Interviewer: How does a nanobody hold a surface where an exposed strand edge, nonpolar side chains and charged groups lie close together? That is the problem posed by this histidine kinase from Bacteroidota.

The target sequence is MTEVDKSTEHIDFKFYHNFNGHQIQNKQVEVTLYRILQEGINNIFKYSKATKVDIQLKSYEDIYMLTIEDNGIGFDAKKVVKENSGLGFKGIKNRLDAINGFLEIESQEGRGTTLLIEIKKDF

The starting nanobody is QVQLVETGGGLVQAGGSLRLSCAASGNTFNISIMGWYRQAPGKQRELVAAINSLGLPRYADSVQGRFTISRDNAKNAVYLQMNSLTPEDTAVYFCNAINGIRIKGADESEYWGQGTQVTVSS

Co-folded model of the target and the binder:
Amino acid sequence: MTEVDKSTEHIDFKFYHNFNGHQIQNKQVEVTLYRILQEGINNIFKYSKATKVDIQLKSYEDIYMLTIEDNGIGFDAKKVVKENSGLGFKGIKNRLDAINGFLEIESQEGRGTTLLIEIKKDF
Amino acid sequence: QVQLVETGGGLVQAGGSLRLSCAASGNTFNISIMGWYRQAPGKQRELVAAINSLGLPRYADSVQGRFTISRDNAKNAVYLQMNSLTPEDTAVYFCNAINGIRIKGADESEYWGQGTQVTVSS
Repeated sequence: MTEVDKSTEHIDFKFYHNFNGHQIQNKQVEVTLYRILQEGINNIFKYSKATKVDIQLKSYEDIYMLTIEDNGIGFDAKKVVKENSGLGFKGIKNRLDAINGFLEIESQEGRGTTLLIEIKKDF
Repeated sequence: QVQLVETGGGLVQAGGSLRLSCAASGNTFNISIMGWYRQAPGKQRELVAAINSLGLPRYADSVQGRFTISRDNAKNAVYLQMNSLTPEDTAVYFCNAINGIRIKGADESEYWGQGTQVTVSS
């Protein structure tokens, strides 16, 4: 991992993964994680005004866990739920549904956003 | 918030059948998995069957081949057809729904019904 000075308004990306030397054994899971990561990064570039992004991909006994955390502007979680405005994540939900995966979103205005994706190995 | 309402429980003789129904209402847009758990007196709650939004089911070994789970996405409902019932199937059956997307601090990860009693007599 390097702190990368990207073009204007640089974003410092840190990416960690730990599978104890093993690769993901399920191609559908691998593709899904890739797509979610791609969509998550694109949203960070477009909307977050983040200067740091931390991406962690870990393998535990029963699950894979992907965490994408930025220090951007965030959003009001209660307002989004009350207004039923979760539509911005429908693409990710559809991909996770195929593998019984889950997305937890933590965000607060001025405090960035964390996406936590959890996929059971025995789905 | 999501509310789950079960119907269809009751008393049946061994070898008989029952069909449980559960309807979800409220903010159901994020629900991915619906299913049934059961709890017999003195035992822990255990999974019976679950089904995702694509209609892919999963069953406990003890009910495989006897129970069939199905789902109507338009009605936000899940059903459990229980055939060849035995006294060991006697339990309170709980409907369960799991959010595929949860906004922390503003949404729940899963929801439970109040349960419906199924009693199978000898």

Designer: It has to satisfy backbone hydrogen bonds, cover nonpolar patches and accommodate charges all at once. Every structure and outcome here is a model's prediction, untested by experiment. Numbering is sequential along each chain, and edits always refer to the binder. Each mutant is compared with the parent sequence, the best design so far.

Interviewer: Take I33→V + R58→F + R102→Q. What do the old residues touch?

Designer: I33 rests on target N100 and F102, and R58 has no lasting partner. R102 pairs its backbone with target L103 and I105 and forms a salt bridge with E104. Predicted affinity is far lower, and the mutant has no reliable placement. Losing the charge pair may contribute, but the edits cannot be separated.

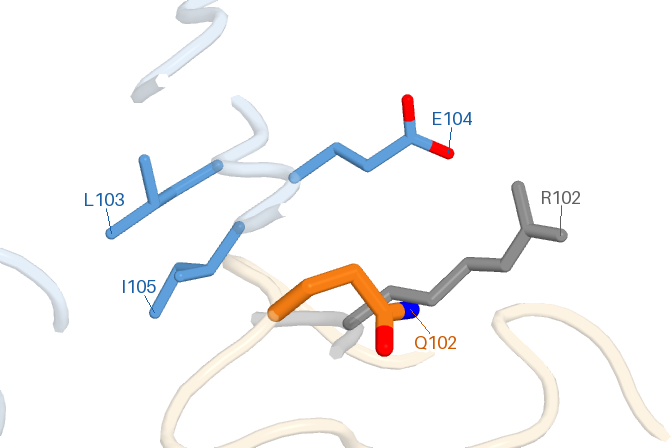
R102→Q is overlaid on the parent pose beside target L103, E104 and I105, with the old side chain gray, the new one orange and target residues blue. The close-ups each come from a single predicted structure, whose polar contacts are dashed; the text follows the consensus of the predictions, so the two can differ.

Interviewer: What about K104→H alone?

Designer: K104 lies against target E104 and E106, forms a salt bridge with E106 and pairs its backbone with I105. This edit is expected to hurt badly, leaving the binding geometry uncertain. Histidine is shorter and mostly uncharged, so it probably serves those glutamates poorly.

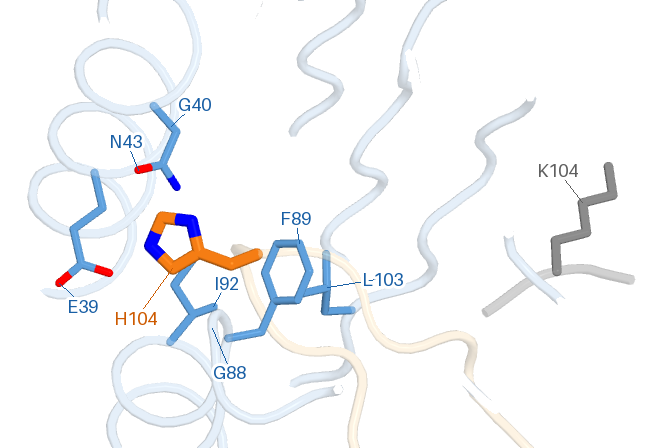
K104→H is overlaid on the parent pose, with target residues including E39, N43, F89 and L103.

Interviewer: And I31→L + I98→F + G100→T?

Designer: I31 and G100 make backbone hydrogen bonds to target K93 and L103 respectively, while I98 touches target F102. Computed binding goes down sharply, with no dependable pose. Threonine might crowd the strand where glycine fits, though either other edit could be responsible.

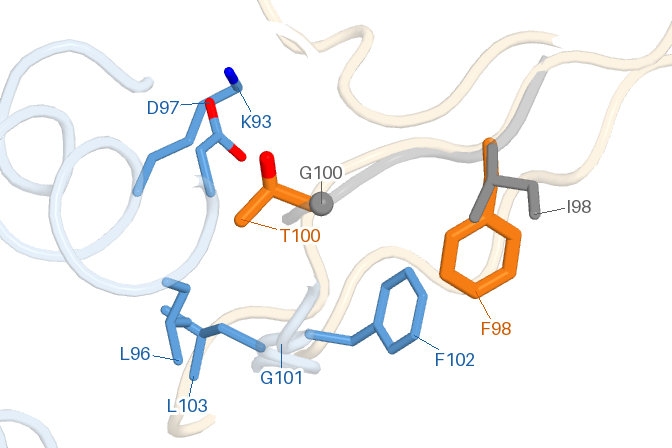
G100→T and I98→F are overlaid on the parent pose near target K93, D97, F102 and L103.

Interviewer: How does I101→W fare?

Designer: I101 nestles among target F89, K93, L103 and I105. The mutant is expected to be a weaker binder. Tryptophan reaches target V81 but gives up I105. Elsewhere, binder I103 gains target K78, while binder I31, S32 and A106 lose their contacts with target K93, D97 and V81 respectively. The large ring seems to nudge the surrounding loops out of place.

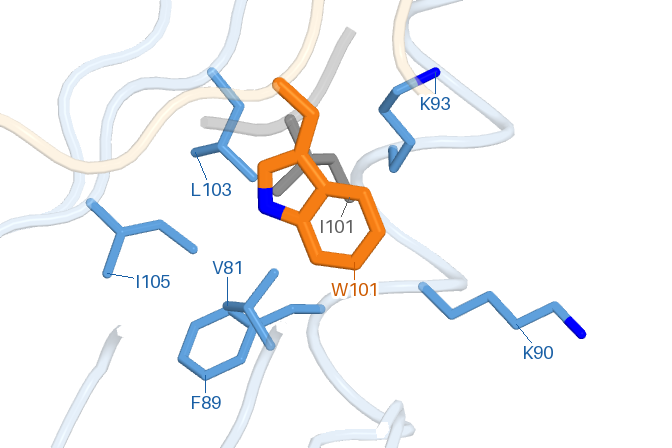
I101→W is shown among target V81, F89, K93, L103 and I105.

Interviewer: Suppose the edit is I103→N.

Designer: I103 covers a nonpolar patch of target A77, V80, V81 and I105. Predicted affinity is much lower, and no convincing complex emerges. Asparagine's amide needs hydrogen-bond partners that these side chains cannot supply, which is the likely cost.

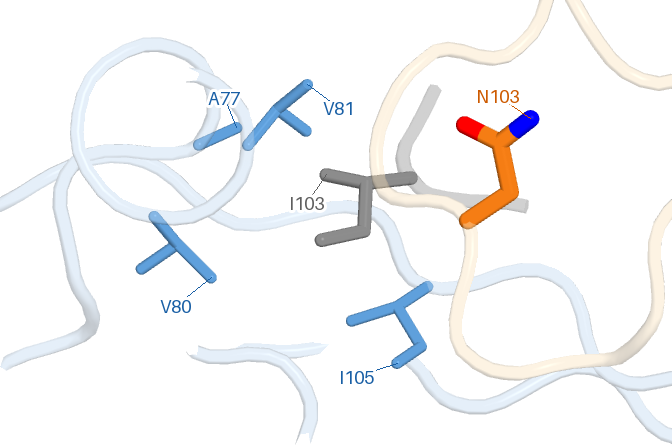
I103→N is overlaid on the parent pose beside target A77, V80, V81 and I105.

Interviewer: What happens with S53→N + R102→N + D107→M?

Designer: S53 hydrogen-bonds to target D97, R102 holds the target strand and E104, and D107 only grazes target V81. The combination is expected to reduce affinity greatly. Without a trustworthy pose, I can only suspect the lost positive charge or the altered partner for D97.

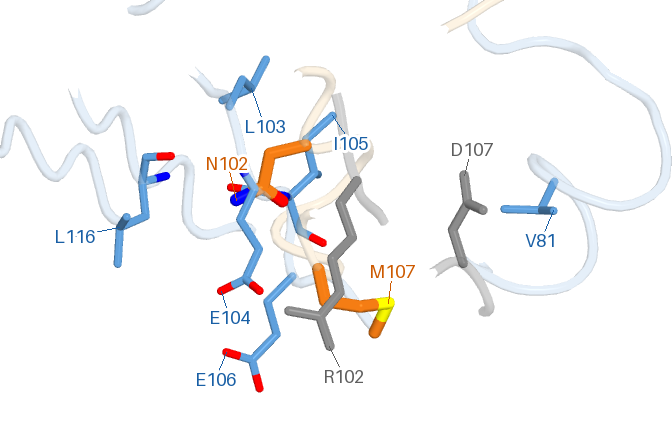
R102→N and D107→M are overlaid on the parent pose near target V81, L103, E104 and I105.

Interviewer: Consider I33→V + R102→I + I103→F.

Designer: I33 touches target N100 and F102, R102 pairs with the target strand and E104, and I103 covers the patch around target V81. A far weaker binder is expected, with its position unresolved. Phenylalanine keeps position 103 nonpolar but changes its shape, and position 102 loses its charge. Either could matter, as could the shorter valine.

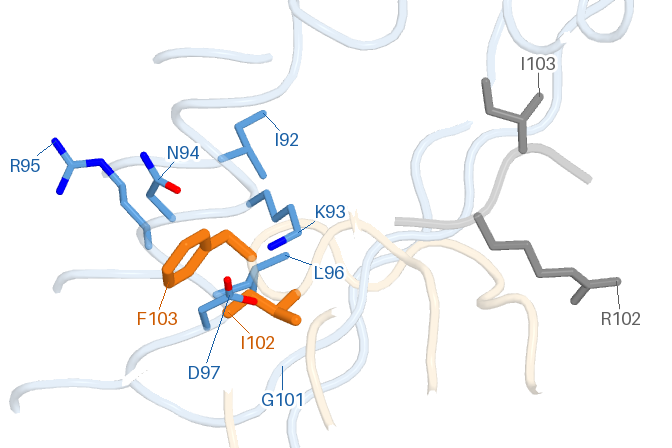
I103→F and R102→I are overlaid on the parent pose, with target residues including K93, L96 and D97.

Interviewer: What do you make of F29→S + S53→R + K104→F?

Designer: F29 leans on target N84, S53 bonds to target D97, and K104 pairs with target E106. Computed binding drops steeply, and the nanobody finds no settled orientation. Phenylalanine cannot form a salt bridge, which fits the histidine result, although it is not isolated here.

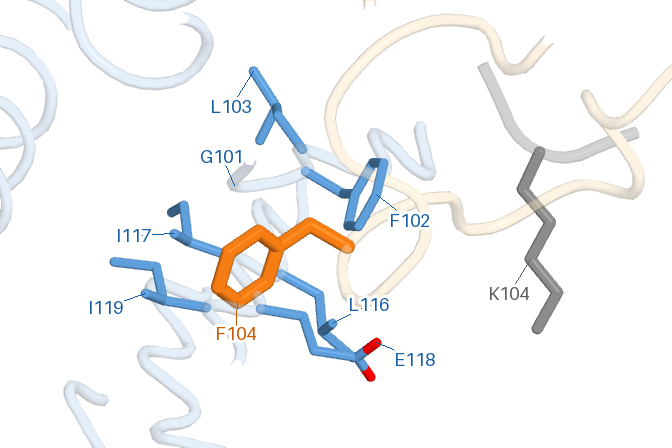
K104→F is overlaid on the parent pose, with target residues including F102, L103 and L116.

Interviewer: And S53→Y + N99→L + G100→F?

Designer: S53 engages target D97, N99 brushes target F102, and G100 bonds to the backbone of target L103. These edits are expected to hurt severely, and the arrangement becomes uncertain. Aromatic rings replace very small residues at close contacts, so crowding is plausible.

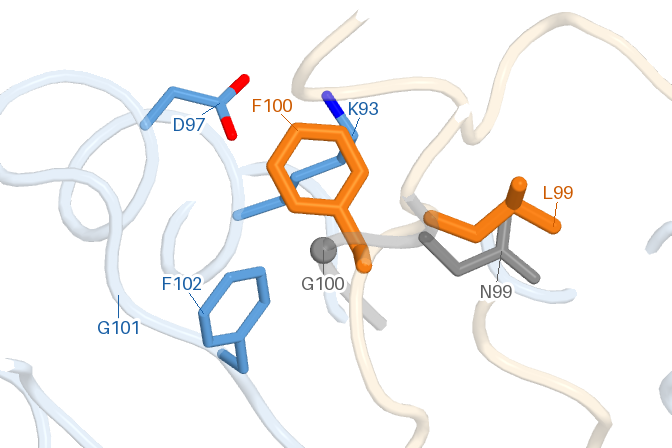
G100→F and N99→L are overlaid on the parent pose near target K93, D97 and F102.

Interviewer: How about F29→N + I98→W + I103→M?

Designer: The old residues touch target N84, F102 and the V81 patch, respectively. Predicted affinity is far lower, with no credible pose. Several nonpolar contacts change shape or character together, so this says little about methionine on its own.

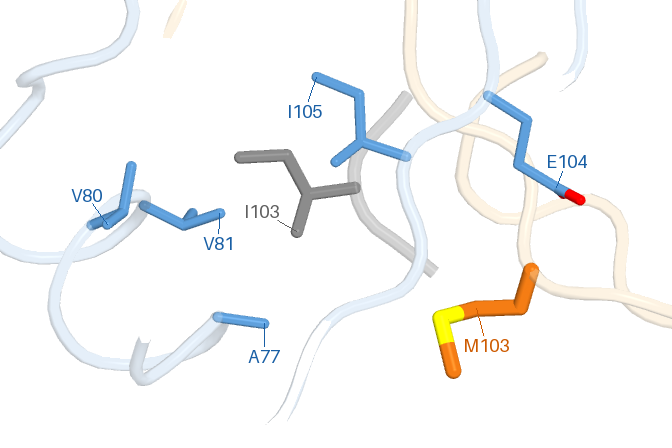
I103→M is overlaid on the parent pose beside target A77, V80, V81 and I105.

Interviewer: What does R58→K do?

Designer: R58, in CDR2, makes no persistent contact with the target. The mutant is expected to be a stronger binder, and it becomes the parent sequence. Lysine lies against target F123 and hydrogen-bonds to its backbone, while binder I103 gains target K78. Binder I31 loses its bond to target K93, I33 its contact with target N100, and N52 its bond to target D97. The charge is unchanged, so lysine's slimmer tip may simply fit better at the end of the target chain.

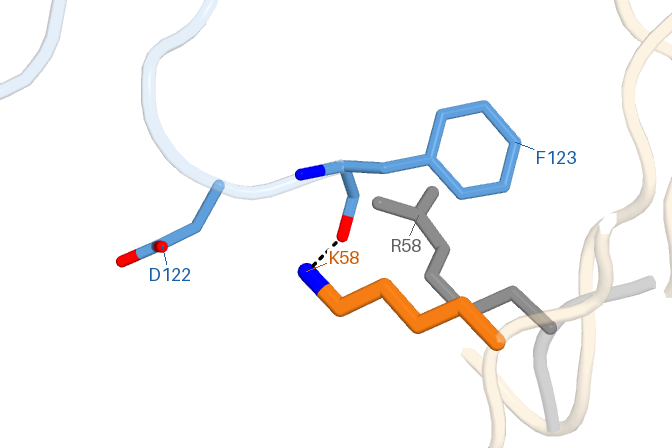
R58→K is shown beside target D122 and F123.

Interviewer: From that parent sequence, what about F29→D + L56→G + K104→R?

Designer: F29 now only skims target V81, K82 and K93, L56 grazes target F123, and K104 still pairs with target E106. Predicted affinity is about the same, so the parent sequence stays. Arginine forms salt bridges with both target E104 and E106, D29 just reaches target K93, and G56 has no steady partner. Small gains and losses may cancel, or all may be minor.

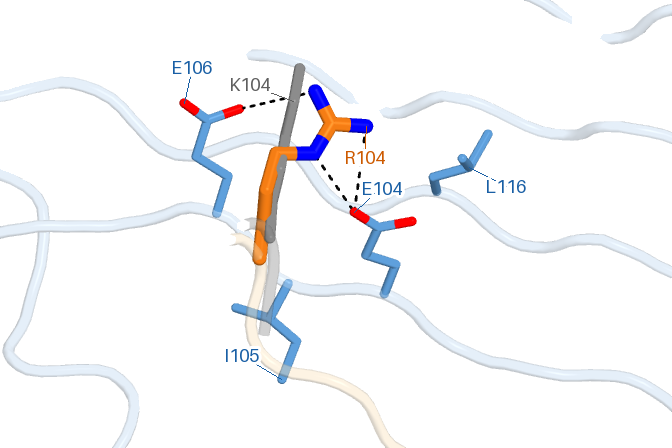
K104→R is shown with target E104, I105, E106 and L116.

Interviewer: Take A50→F + L56→W + R102→H.

Designer: A50 and L56 lightly touch target F123, while R102 pairs with the target strand and lies against E104 in a salt bridge. Computed binding goes down a long way, and no pose is well supported. The new rings might crowd F123, and histidine probably forfeits the charge pair.

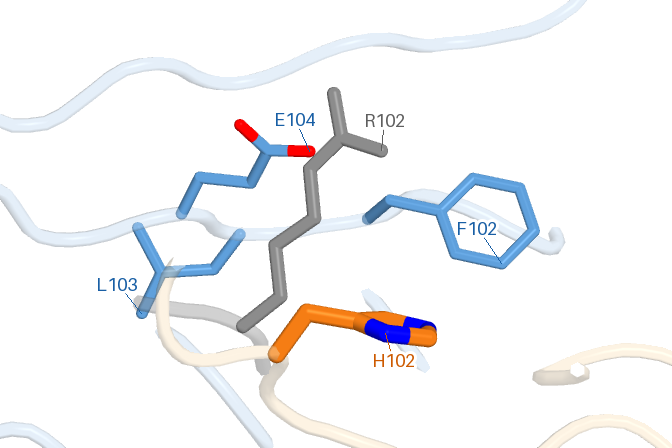
R102→H is shown with target F102, L103 and E104.

Interviewer: What comes of S53→R + K58→R + K104→R?

Designer: S53 bonds to target D97, K58 holds target F123, and K104 pairs with target E106. This set is expected to reduce affinity substantially. R104 bridges both target glutamates, and R53 forms a salt bridge with target D97, but it also sits near the like charge of target K93. R58 lets go of F123. Binder N52 gains packing with target N100, whereas S32 and I101 lose target D97 and F89. Repulsion and lost contacts probably outweigh the added salt bridges.

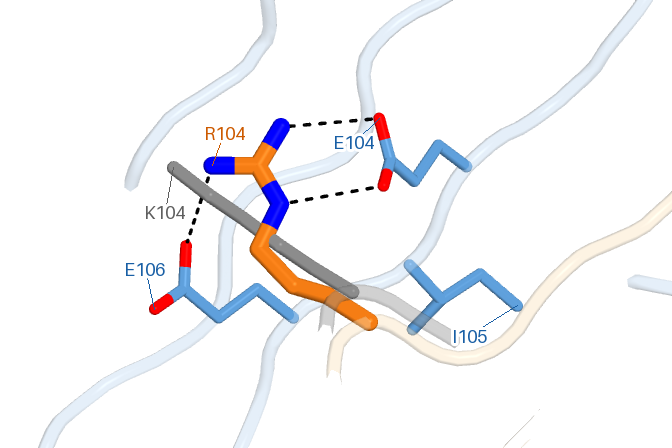
K104→R is shown beside target E104, I105 and E106.

Interviewer: And L54→F?

Designer: L54 rests on target A98. Computed binding is essentially unchanged, and the edit is not kept. The ring touches target D97 as well as A98, and binder N52 regains its bond to the D97 backbone. The added contact brings no clear benefit, suggesting that bulk here matters little.

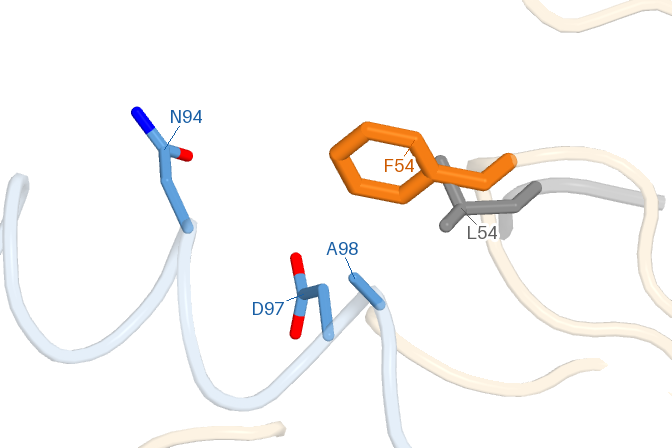
L54→F is shown near target N94, D97 and A98.

Interviewer: What about L54→A + P57→T + K104→R?

Designer: L54 sits on target A98, P57 grazes target F123, and K104 pairs with target E106. Together the edits are expected to enhance affinity, and all are carried forward. R104 bridges target E104 and E106, A54 only brushes target D97 and A98, and T57 still grazes F123. Binder I31 and N52 recover their bonds to target K93 and D97, and L56 settles on F123. N52 loses its bond to target N100, and I98 leaves target F102. CDR2 may seat better, but no single edit earns the credit, since R104 also appears in mutants that do not improve.

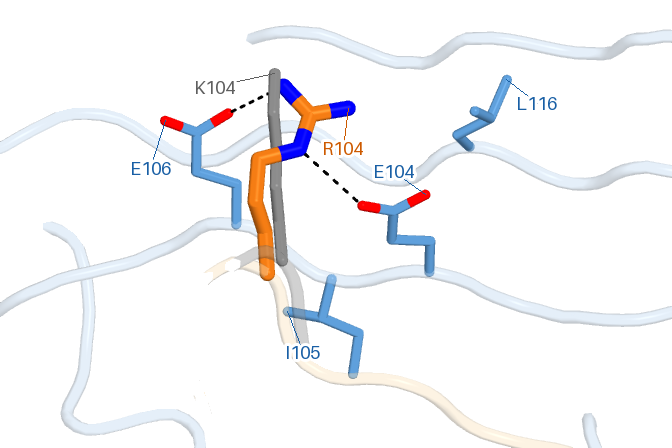
K104→R is shown against target E104, I105, E106 and L116.

Interviewer: Which design is best overall?

Designer: The one combining L54→A + P57→T + R58→K + K104→R. Its predicted affinity is far higher than the starting nanobody's, and its interface is modelled with confidence.

Its sequence is QVQLVETGGGLVQAGGSLRLSCAASGNTFNISIMGWYRQAPGKQRELVAAINSAGLTKYADSVQGRFTISRDNAKNAVYLQMNSLTPEDTAVYFCNAINGIRIRGADESEYWGQGTQVTVSS

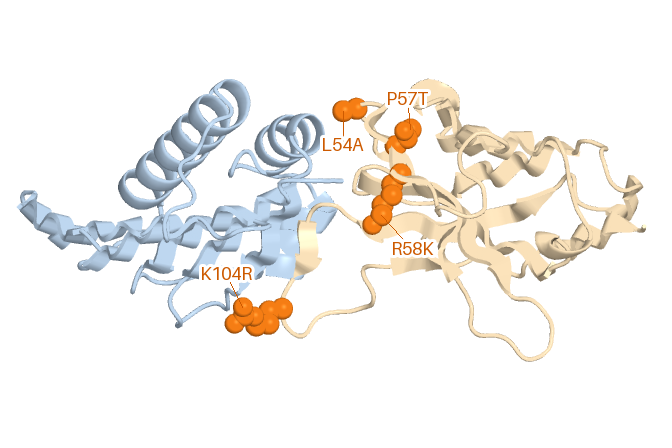
The whole final complex shows the target in pale blue, the binder in pale orange and side chains that differ from the start as orange spheres.

Interviewer: So what does this target want from a binder?

Designer: The predictions favor a CDR3 that runs along the target strand, with binder positions 100, 102 and 104 pairing their backbones with target L103 and I105. Isoleucines at 101 and 103 suit the nonpolar surface between that strand and the neighboring helices. Position 104 favors a long, positive side chain facing target E104 and E106. G100 and R102 look worth keeping, though they change only alongside other edits.

Outside CDR3, the predictions favor small hydrogen-bonding residues, S32, N52 and S53, around target D97. Lysine at 58 joins binder I33, A50 and L56 around target F123, while position 54 needs little bulk. The edits to avoid are tryptophan at 101, a polar amide at 103 and histidine at 104. More tentatively, the predictions also disfavor larger residues at 53 and 100, especially a positive one that comes close to target K93.